Q: The target is gamma-glutamylcyclotransferase from Burkholderiales, with the sequence: MFSSSTLRRGEANDINRLQPAPRYLGQARIGGVLYDLGPYPGLVLGGAEPVLGEVYAIAPELERQLDVIEEVAPVPSGEYARRHVELVLDGRPLRCLVYEIDPARVRGRPRITTGDWLQRR

The starting nanobody, numbered sequentially along its chain, is: QVKLQQSGGGLVQPGGSLRLSCAASESILRFIPGGWYRQAPGNQRELVATINLVGFTNYADSVKGRFTISRDNAKNTVYLQMNNLEPGDTAVYYCNLIRITRRRGEQNYWGQGTQVTVSS

This is the structural model for those sequences.
Amino acid sequence: MFSSSTLRRGEANDINRLQPAPRYLGQARIGGVLYDLGPYPGLVLGGAEPVLGEVYAIAPELERQLDVIEEVAPVPSGEYARRHVELVLDGRPLRCLVYEIDPARVRGRPRITTGDWLQRR
Amino acid sequence: QVKLQQSGGGLVQPGGSLRLSCAASESILRFIPGGWYRQAPGNQRELVATINLVGFTNYADSVKGRFTISRDNAKNTVYLQMNNLEPGDTAVYYCNLIRITRRRGEQNYWGQGTQVTVSS
Repeated sequence: MFSSSTLRRGEANDINRLQPAPRYLGQARIGGVLYDLGPYPGLVLGGAEPVLGEVYAIAPELERQLDVIEEVAPVPSGEYARRHVELVLDGRPLRCLVYEIDPARVRGRPRITTGDWLQRR
Repeated sequence: QVKLQQSGGGLVQPGGSLRLSCAASESILRFIPGGWYRQAPGNQRELVATINLVGFTNYADSVKGRFTISRDNAKNTVYLQMNNLEPGDTAVYYCNLIRITRRRGEQNYWGQGTQVTVSS
């Protein structure tokens, strides 16, 4: 999975605090726009602008917990959706789970121009 | 708002058993970690056992092998089975459920507390 958000190491919902633990694979960039929603960001996929995130190998049991944290399950809020993106990490192609915000939820919100939640100002 | 209703507990002799229940007012599939804590007079509240949404458990050393935490998602209830009780287990027991979301981070919910007394 790819995370550009509060699931990143040291952030509010750090994925490394969950069980079963993820395995960190590295950092990658994907095409998209990262929006500042205050206490958390929203990612909209597409385009050439880079968004920095962390890539993890995760067990299905951890994926179930991430779906709950992102409010995609058990009853979807409609704010986030599950997507898959293709990326290359250390010369290896990966297909990664990512959570995309509904673009309507970010209208009028500031962009994080660095593409990096940790460098948001 | 989410309410946690505790039941069970009471007075029991050493070596006895009790089962504590913690029923949530809504689906516990929305809560990632859950657990039981206890507080004896004059002490800080201490962790007894945890269980997460997918069944990973952890126990305090003092209760390993005697206590079993479980969750029944269909009944929206978390349980603590306490066997071979000792006087040192005397405390008020509190259940805890934690909702973790991107929007709000960690939100802790606590039950009202249940007295457990182990005395001959």

A: All structures and outcomes here are computed predictions, untested by experiment.

Q: Is the predicted effect of G105S on affinity positive, negative, or null?

A: Negative. The binder's Gly105, in CDR3, only grazes the target's Asn13, and serine adds just a faint contact with neighbouring Ala12. The loop may prefer glycine's flexibility, though the contacts do not show this. The starting design remains the parent sequence.

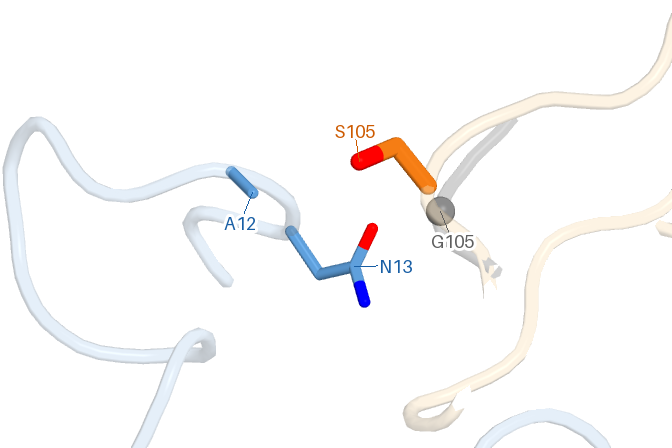
G105S beside the target's Ala12 and Asn13, with the old residue in gray, the new one in orange and target residues in blue. In every panel, a dashed line is a polar contact in that particular model; the text goes by what most predictions agree on, which may be fewer bonds.

Q: Which better describes R102Q in the predictions: a stronger binder than the parent sequence, or a weaker one?

A: A stronger binder. Arg102 in CDR3 lies against the target's Tyr40 and Tyr80, forms a salt bridge with Glu70, and hydrogen-bonds to the backbones of Pro41 and Ile69. Glutamine keeps the tyrosine contacts and instead hydrogen-bonds to Ser5, Thr6 and Glu70. A smaller, neutral polar group seems to suit this site, even though the binder's Arg103 loses its salt bridge to the target's Glu79. R102Q is carried forward.

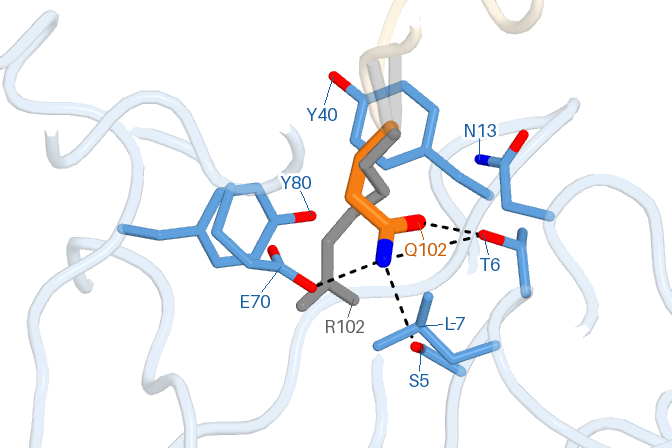
R102Q among the target's Ser5, Thr6, Tyr40, Glu70 and Tyr80.

Q: Should I expect N52L+T101L to leave binding intact, or change it?

A: Expect a change, much for the worse. In the parent sequence, Asn52 in CDR2 hydrogen-bonds to the backbone of the target's Gln19, while Thr101 in CDR3 rests against Glu71 and makes a backbone hydrogen bond to Asn13. The variant cannot be placed reliably on the target. Leucine cannot replace asparagine's side-chain hydrogen bond, but either mutation could be responsible, and both are dropped.

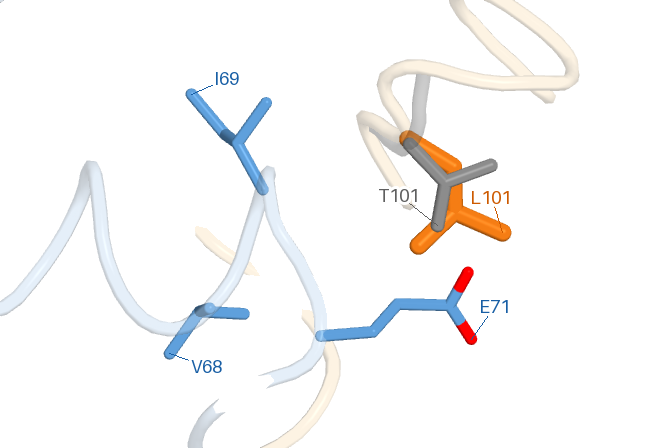
T101L near the target's Val68, Ile69 and Glu71.

Q: Sort I32L+T101R into one of three predicted bins: stronger binder, weaker binder, or no change.

A: Weaker binder, by a wide margin. At CDR1 position 32, leucine meets the same target residues as isoleucine: Gln65, Val68 and Ile69. Arg101 still touches the target's Glu71 but lacks threonine's backbone bond to Asn13. The binder's Arg99 also loses its salt bridge to Glu71, and its Gln102 trades the hydrogen bond to Glu70 for a backbone bond to Ile69. Arginine may be unsettling CDR3, although neither mutation is tested alone. Neither is kept.

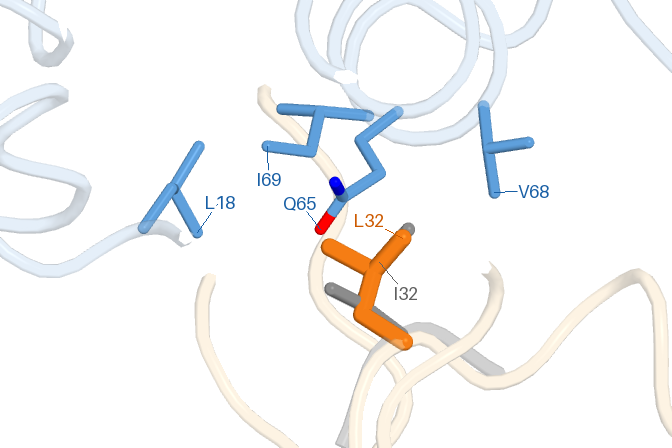
I32L beside the target's Leu18, Gln65, Val68 and Ile69.

Q: Is the E106N variant predicted to bind more strongly than the parent sequence?

A: No, more weakly. Glu106 in CDR3 has no consistent target contact at this stage, and asparagine merely brushes the target's Asn13. Meanwhile the binder's Ile100 loses its contact with Asn13, and its Gln102 gains the backbone bond to Ile69. The acid may help position the loop, or offer a favourable charge near the target's Arg17. Glu106 stays.

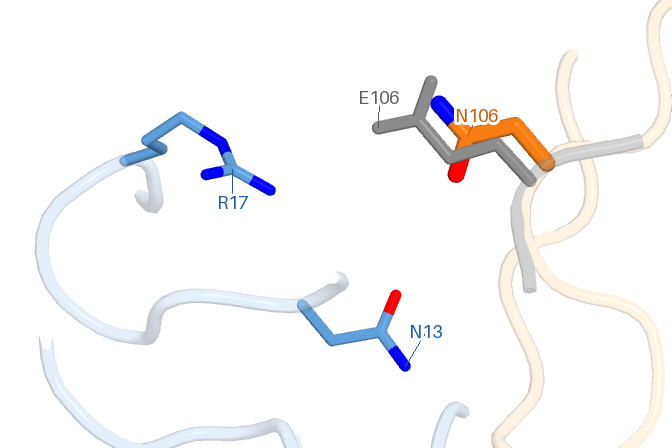
E106N near the target's Asn13 and Arg17.

Q: Is the computed effect of F56E+R103K on affinity positive, negative, or null?

A: Strongly negative. Phe56 in CDR2 normally lies against the target's Gln19 and Pro20, and Arg103 in CDR3 against Tyr40, close to the like-charged target residue Arg105. No dependable bound structure emerges for the variant. Replacing an aromatic ring with an acid beside proline is plausibly costly, but lysine's share is unknown. Both are discarded.

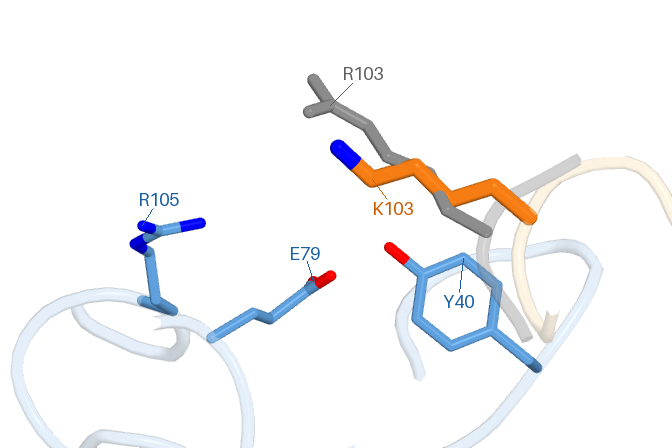
R103K near the target's Tyr40, Glu79 and Arg105.

Q: Is Q102T better described as a stronger or a weaker predicted binder than the parent sequence?

A: Neither; it comes out about equal. Threonine gives up glutamine's hydrogen bonds to the target's Ser5 and Thr6, but retains the one to Glu70 and the contacts with Tyr40 and Tyr80. It adds a backbone bond to Ile69, and the binder's Arg103 gains salt bridges to Glu71 and Glu79. These changes may offset one another, suggesting that more than one neutral polar residue fits. Gln102 stays.

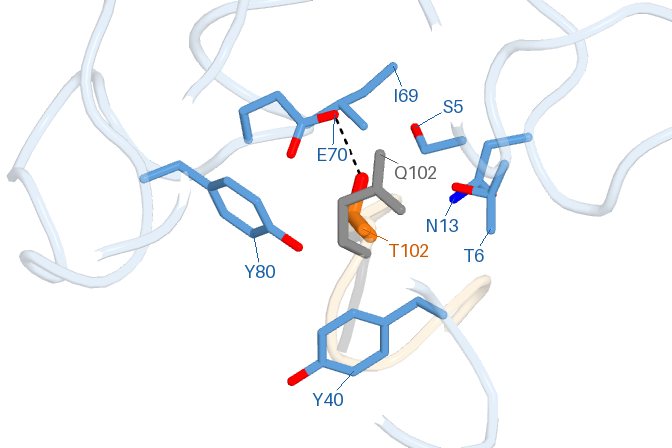
Q102T among the target's Ser5, Thr6, Tyr40, Ile69, Glu70 and Tyr80.

Q: Should I expect L53F to preserve binding, or alter it?

A: Expect it to worsen greatly. Leu53 in CDR2 sits against Gln65 on a target helix, and with phenylalanine the predicted placement of the binder becomes uncertain. Both side chains are hydrophobic, so the likely problem is that the larger, rigid ring does not fit. Leu53 is retained.

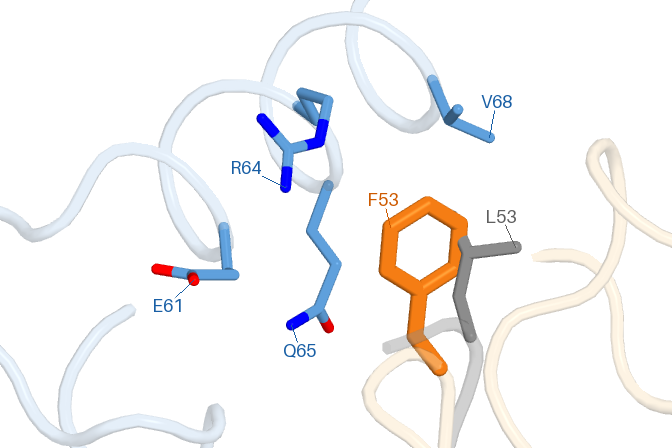
L53F beside the target's Glu61, Arg64, Gln65 and Val68.

Q: Which predicted bin takes L29M+G105L: stronger binder, weaker binder, or no change?

A: Weaker binder, and markedly so. At CDR1 position 29, methionine skims the target's Val68 and Pro74 just as leucine does. Leu105 settles against the target's Ala12, while the binder's Gln102 gains the backbone bond to Ile69 and its Arg103 regains the salt bridge to Glu79. These gains do not explain the decline. A preference for glycine would agree with G105S, but methionine cannot be cleared. The parent sequence stands.

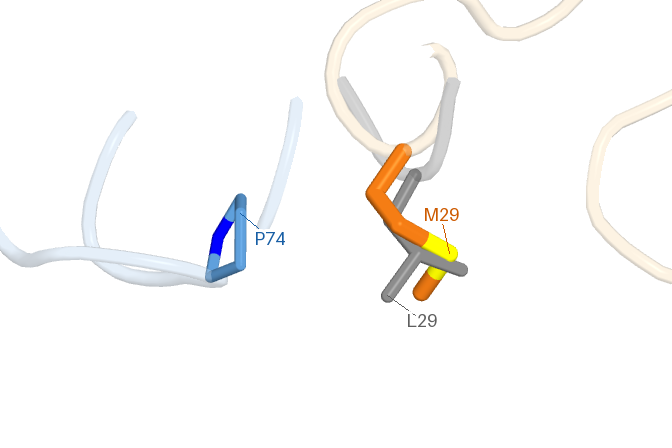
L29M beside the target's Pro74.

Q: Is R30K+F56Y a stronger predicted binder than the parent sequence?

A: Yes, stronger. In CDR1, Arg30 leans on the target's Pro74, whereas lysine makes only light contact with Pro74 and Val68. In CDR2, Tyr56 covers the target's Gln19 and Pro20 as phenylalanine does. The positive charge and aromatic ring are both preserved, but the contacts reveal neither the reason for the gain nor which mutation supplies it. Both join the parent sequence.

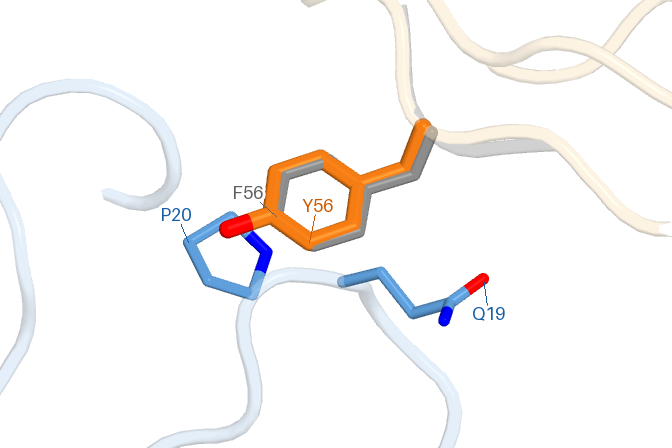
F56Y against the target's Gln19 and Pro20.

Q: Is the modelled effect of I100F on affinity positive, negative, or null?

A: Negative. At CDR3 position 100, isoleucine and phenylalanine both contact the target's Asn13 and Ile69. The ring adds bulk without finding another partner, and its shape may suit the space less well. It is not adopted.

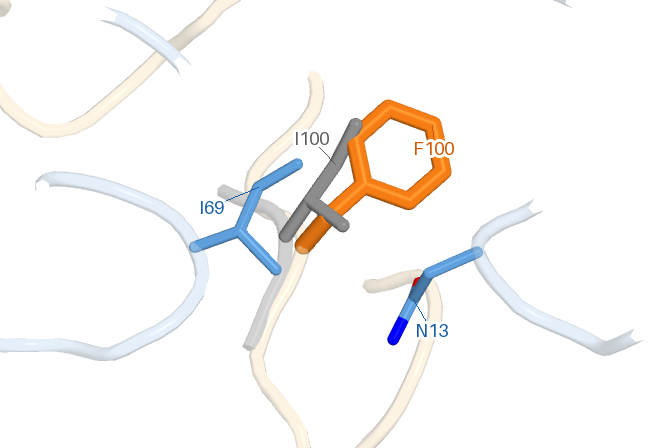
I100F beside the target's Asn13 and Ile69.

Q: Do the predictions make P33I+I100M a stronger binder than the parent sequence, or a weaker one?

A: A stronger binder. Position 33 in CDR1 has no lasting target contact as either proline or isoleucine. Met100 keeps isoleucine's contacts with the target's Asn13 and Ile69 and also reaches Leu18, while the binder's Leu53 picks up Val68. A flexible hydrophobic chain may fill this space better than a branched one or a ring, though P33I could contribute through loop shape. Both are carried forward.

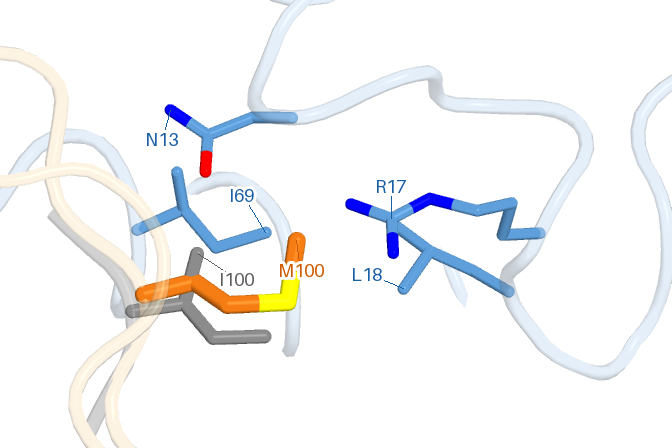
I100M among the target's Asn13, Arg17, Leu18 and Ile69.

Q: Should I expect R99H+M100N to leave binding as it is, or change it?

A: Expect a large change for the worse. Histidine in CDR3 loses Arg99's salt bridge to the target's Glu71. Asn100 no longer reaches Leu18 and only brushes Asn13, Val68 and Ile69. Elsewhere, the binder's Leu53 loses contact with Val68, and its Asn58 and Thr101 lose hydrogen bonds to Gln19 and Asn13, respectively. Removing a charge pair and a hydrophobic contact together seems to loosen the wider interface. Neither mutation is kept.

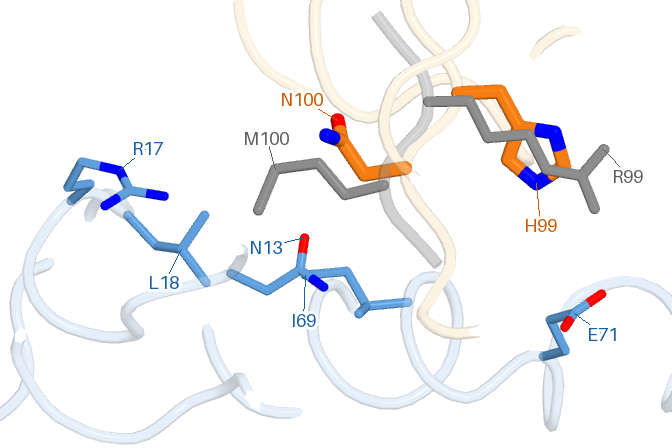
R99H+M100N near the target's Asn13, Leu18, Ile69 and Glu71.

Q: Sort the reversion Q102R by its prediction: stronger binder, weaker binder, or no change.

A: Weaker binder. Arginine recovers its salt bridge to the target's Glu70 and its bonds to the Pro41 and Ile69 backbones. It keeps glutamine's contacts with Ser5, Tyr40 and Tyr80 but loses Thr6. Glutamine is again preferred, perhaps because the salt bridge does not repay the cost of confining a large charged group. Gln102 remains.

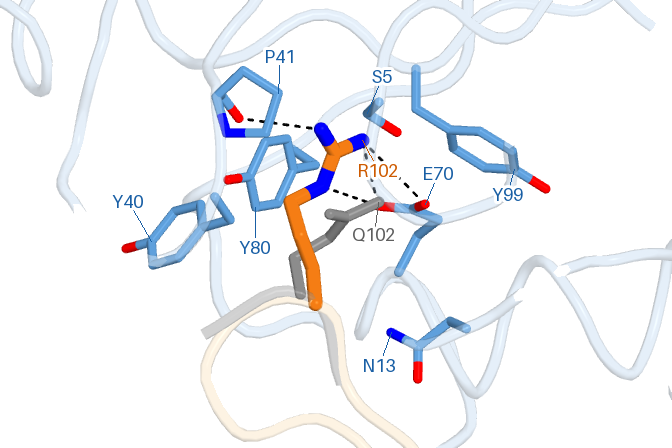
Q102R among the target's Ser5, Tyr40, Pro41, Glu70 and Tyr80.

Q: Is M100E+Q102R predicted to bind more strongly than the parent sequence?

A: No, far more weakly. Arg102 makes the same contacts as in the previous variant. Glu100 hydrogen-bonds to the target's Asn13, pairs with Arg17 and still touches Ile69, but loses methionine's contact with Leu18. The binder's Glu106 loses the salt bridge it has by now formed with Arg17, and its Leu53 loses Val68. The drop exceeds that of Q102R alone, so M100E appears to add a penalty, perhaps by placing charge in a hydrophobic spot and competing for Arg17. Both are dropped.

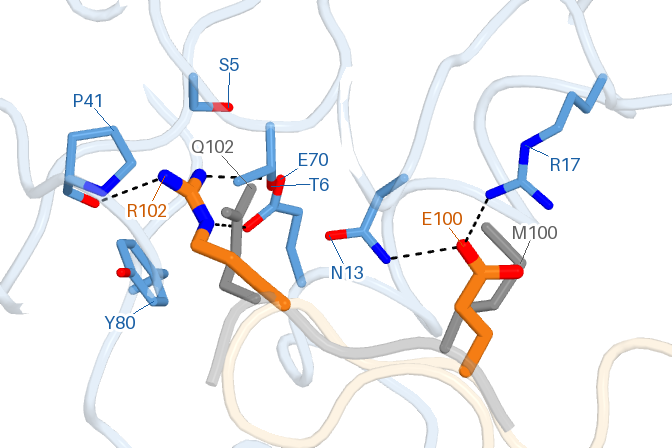
M100E+Q102R near the target's Ser5, Asn13, Arg17, Glu70 and Tyr80.

Q: Which design is best overall, and what does this target want from a binder?

A: The best carries R30K+P33I+F56Y+I100M+R102Q. It is predicted to bind far better than the start, with a confidently modelled interface. Its sequence is: QVKLQQSGGGLVQPGGSLRLSCAASESILKFIIGGWYRQAPGNQRELVATINLVGYTNYADSVKGRFTISRDNAKNTVYLQMNNLEPGDTAVYYCNLIRMTQRRGEQNYWGQGTQVTVSS

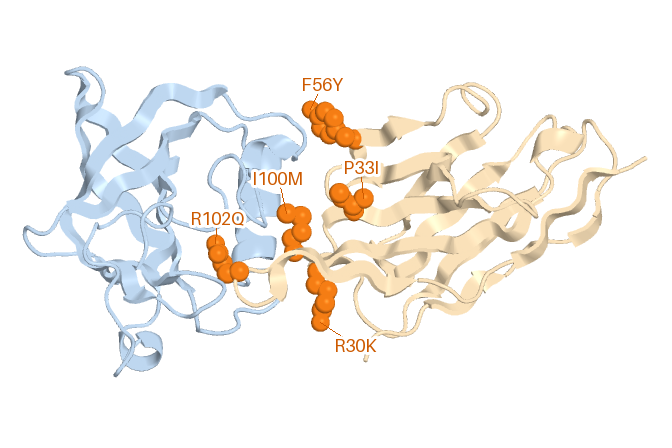
The final complex, with the target in pale blue, the binder in pale orange and the side chains changed from the start as orange spheres.

In CDR3, the predictions favour a neutral polar residue at binder position 102, glutamine or threonine, against the target's Tyr40, Glu70 and Tyr80. At binder position 100 they favour a flexible hydrophobic chain reaching the target's Leu18 and Ile69. Around these, the binder's Arg99, Arg103 and Glu106 pair with the target's Glu71, Glu79 and Arg17, respectively, and its Thr101 holds Asn13 through the backbone.

In CDR1 and CDR2, the favoured design sets aliphatic side chains at 32, 53 and 54 against the target helix bearing Gln65 and Val68, with Leu29 and Lys30 on the target's Pro74. An aromatic ring at binder position 56 covers the target's Gln19 and Pro20, while the binder's Asn52 and Asn58 hydrogen-bond to Gln19.

The predictions argue against phenylalanine at binder positions 53 and 100, arginine at 102, and replacing Gly105 or Glu106. They also disfavour polar or acidic residues at 100 and bulkier ones at 101, though that evidence comes from paired mutations. An added salt bridge is no guarantee of better predicted binding here; side-chain fit appears to matter more.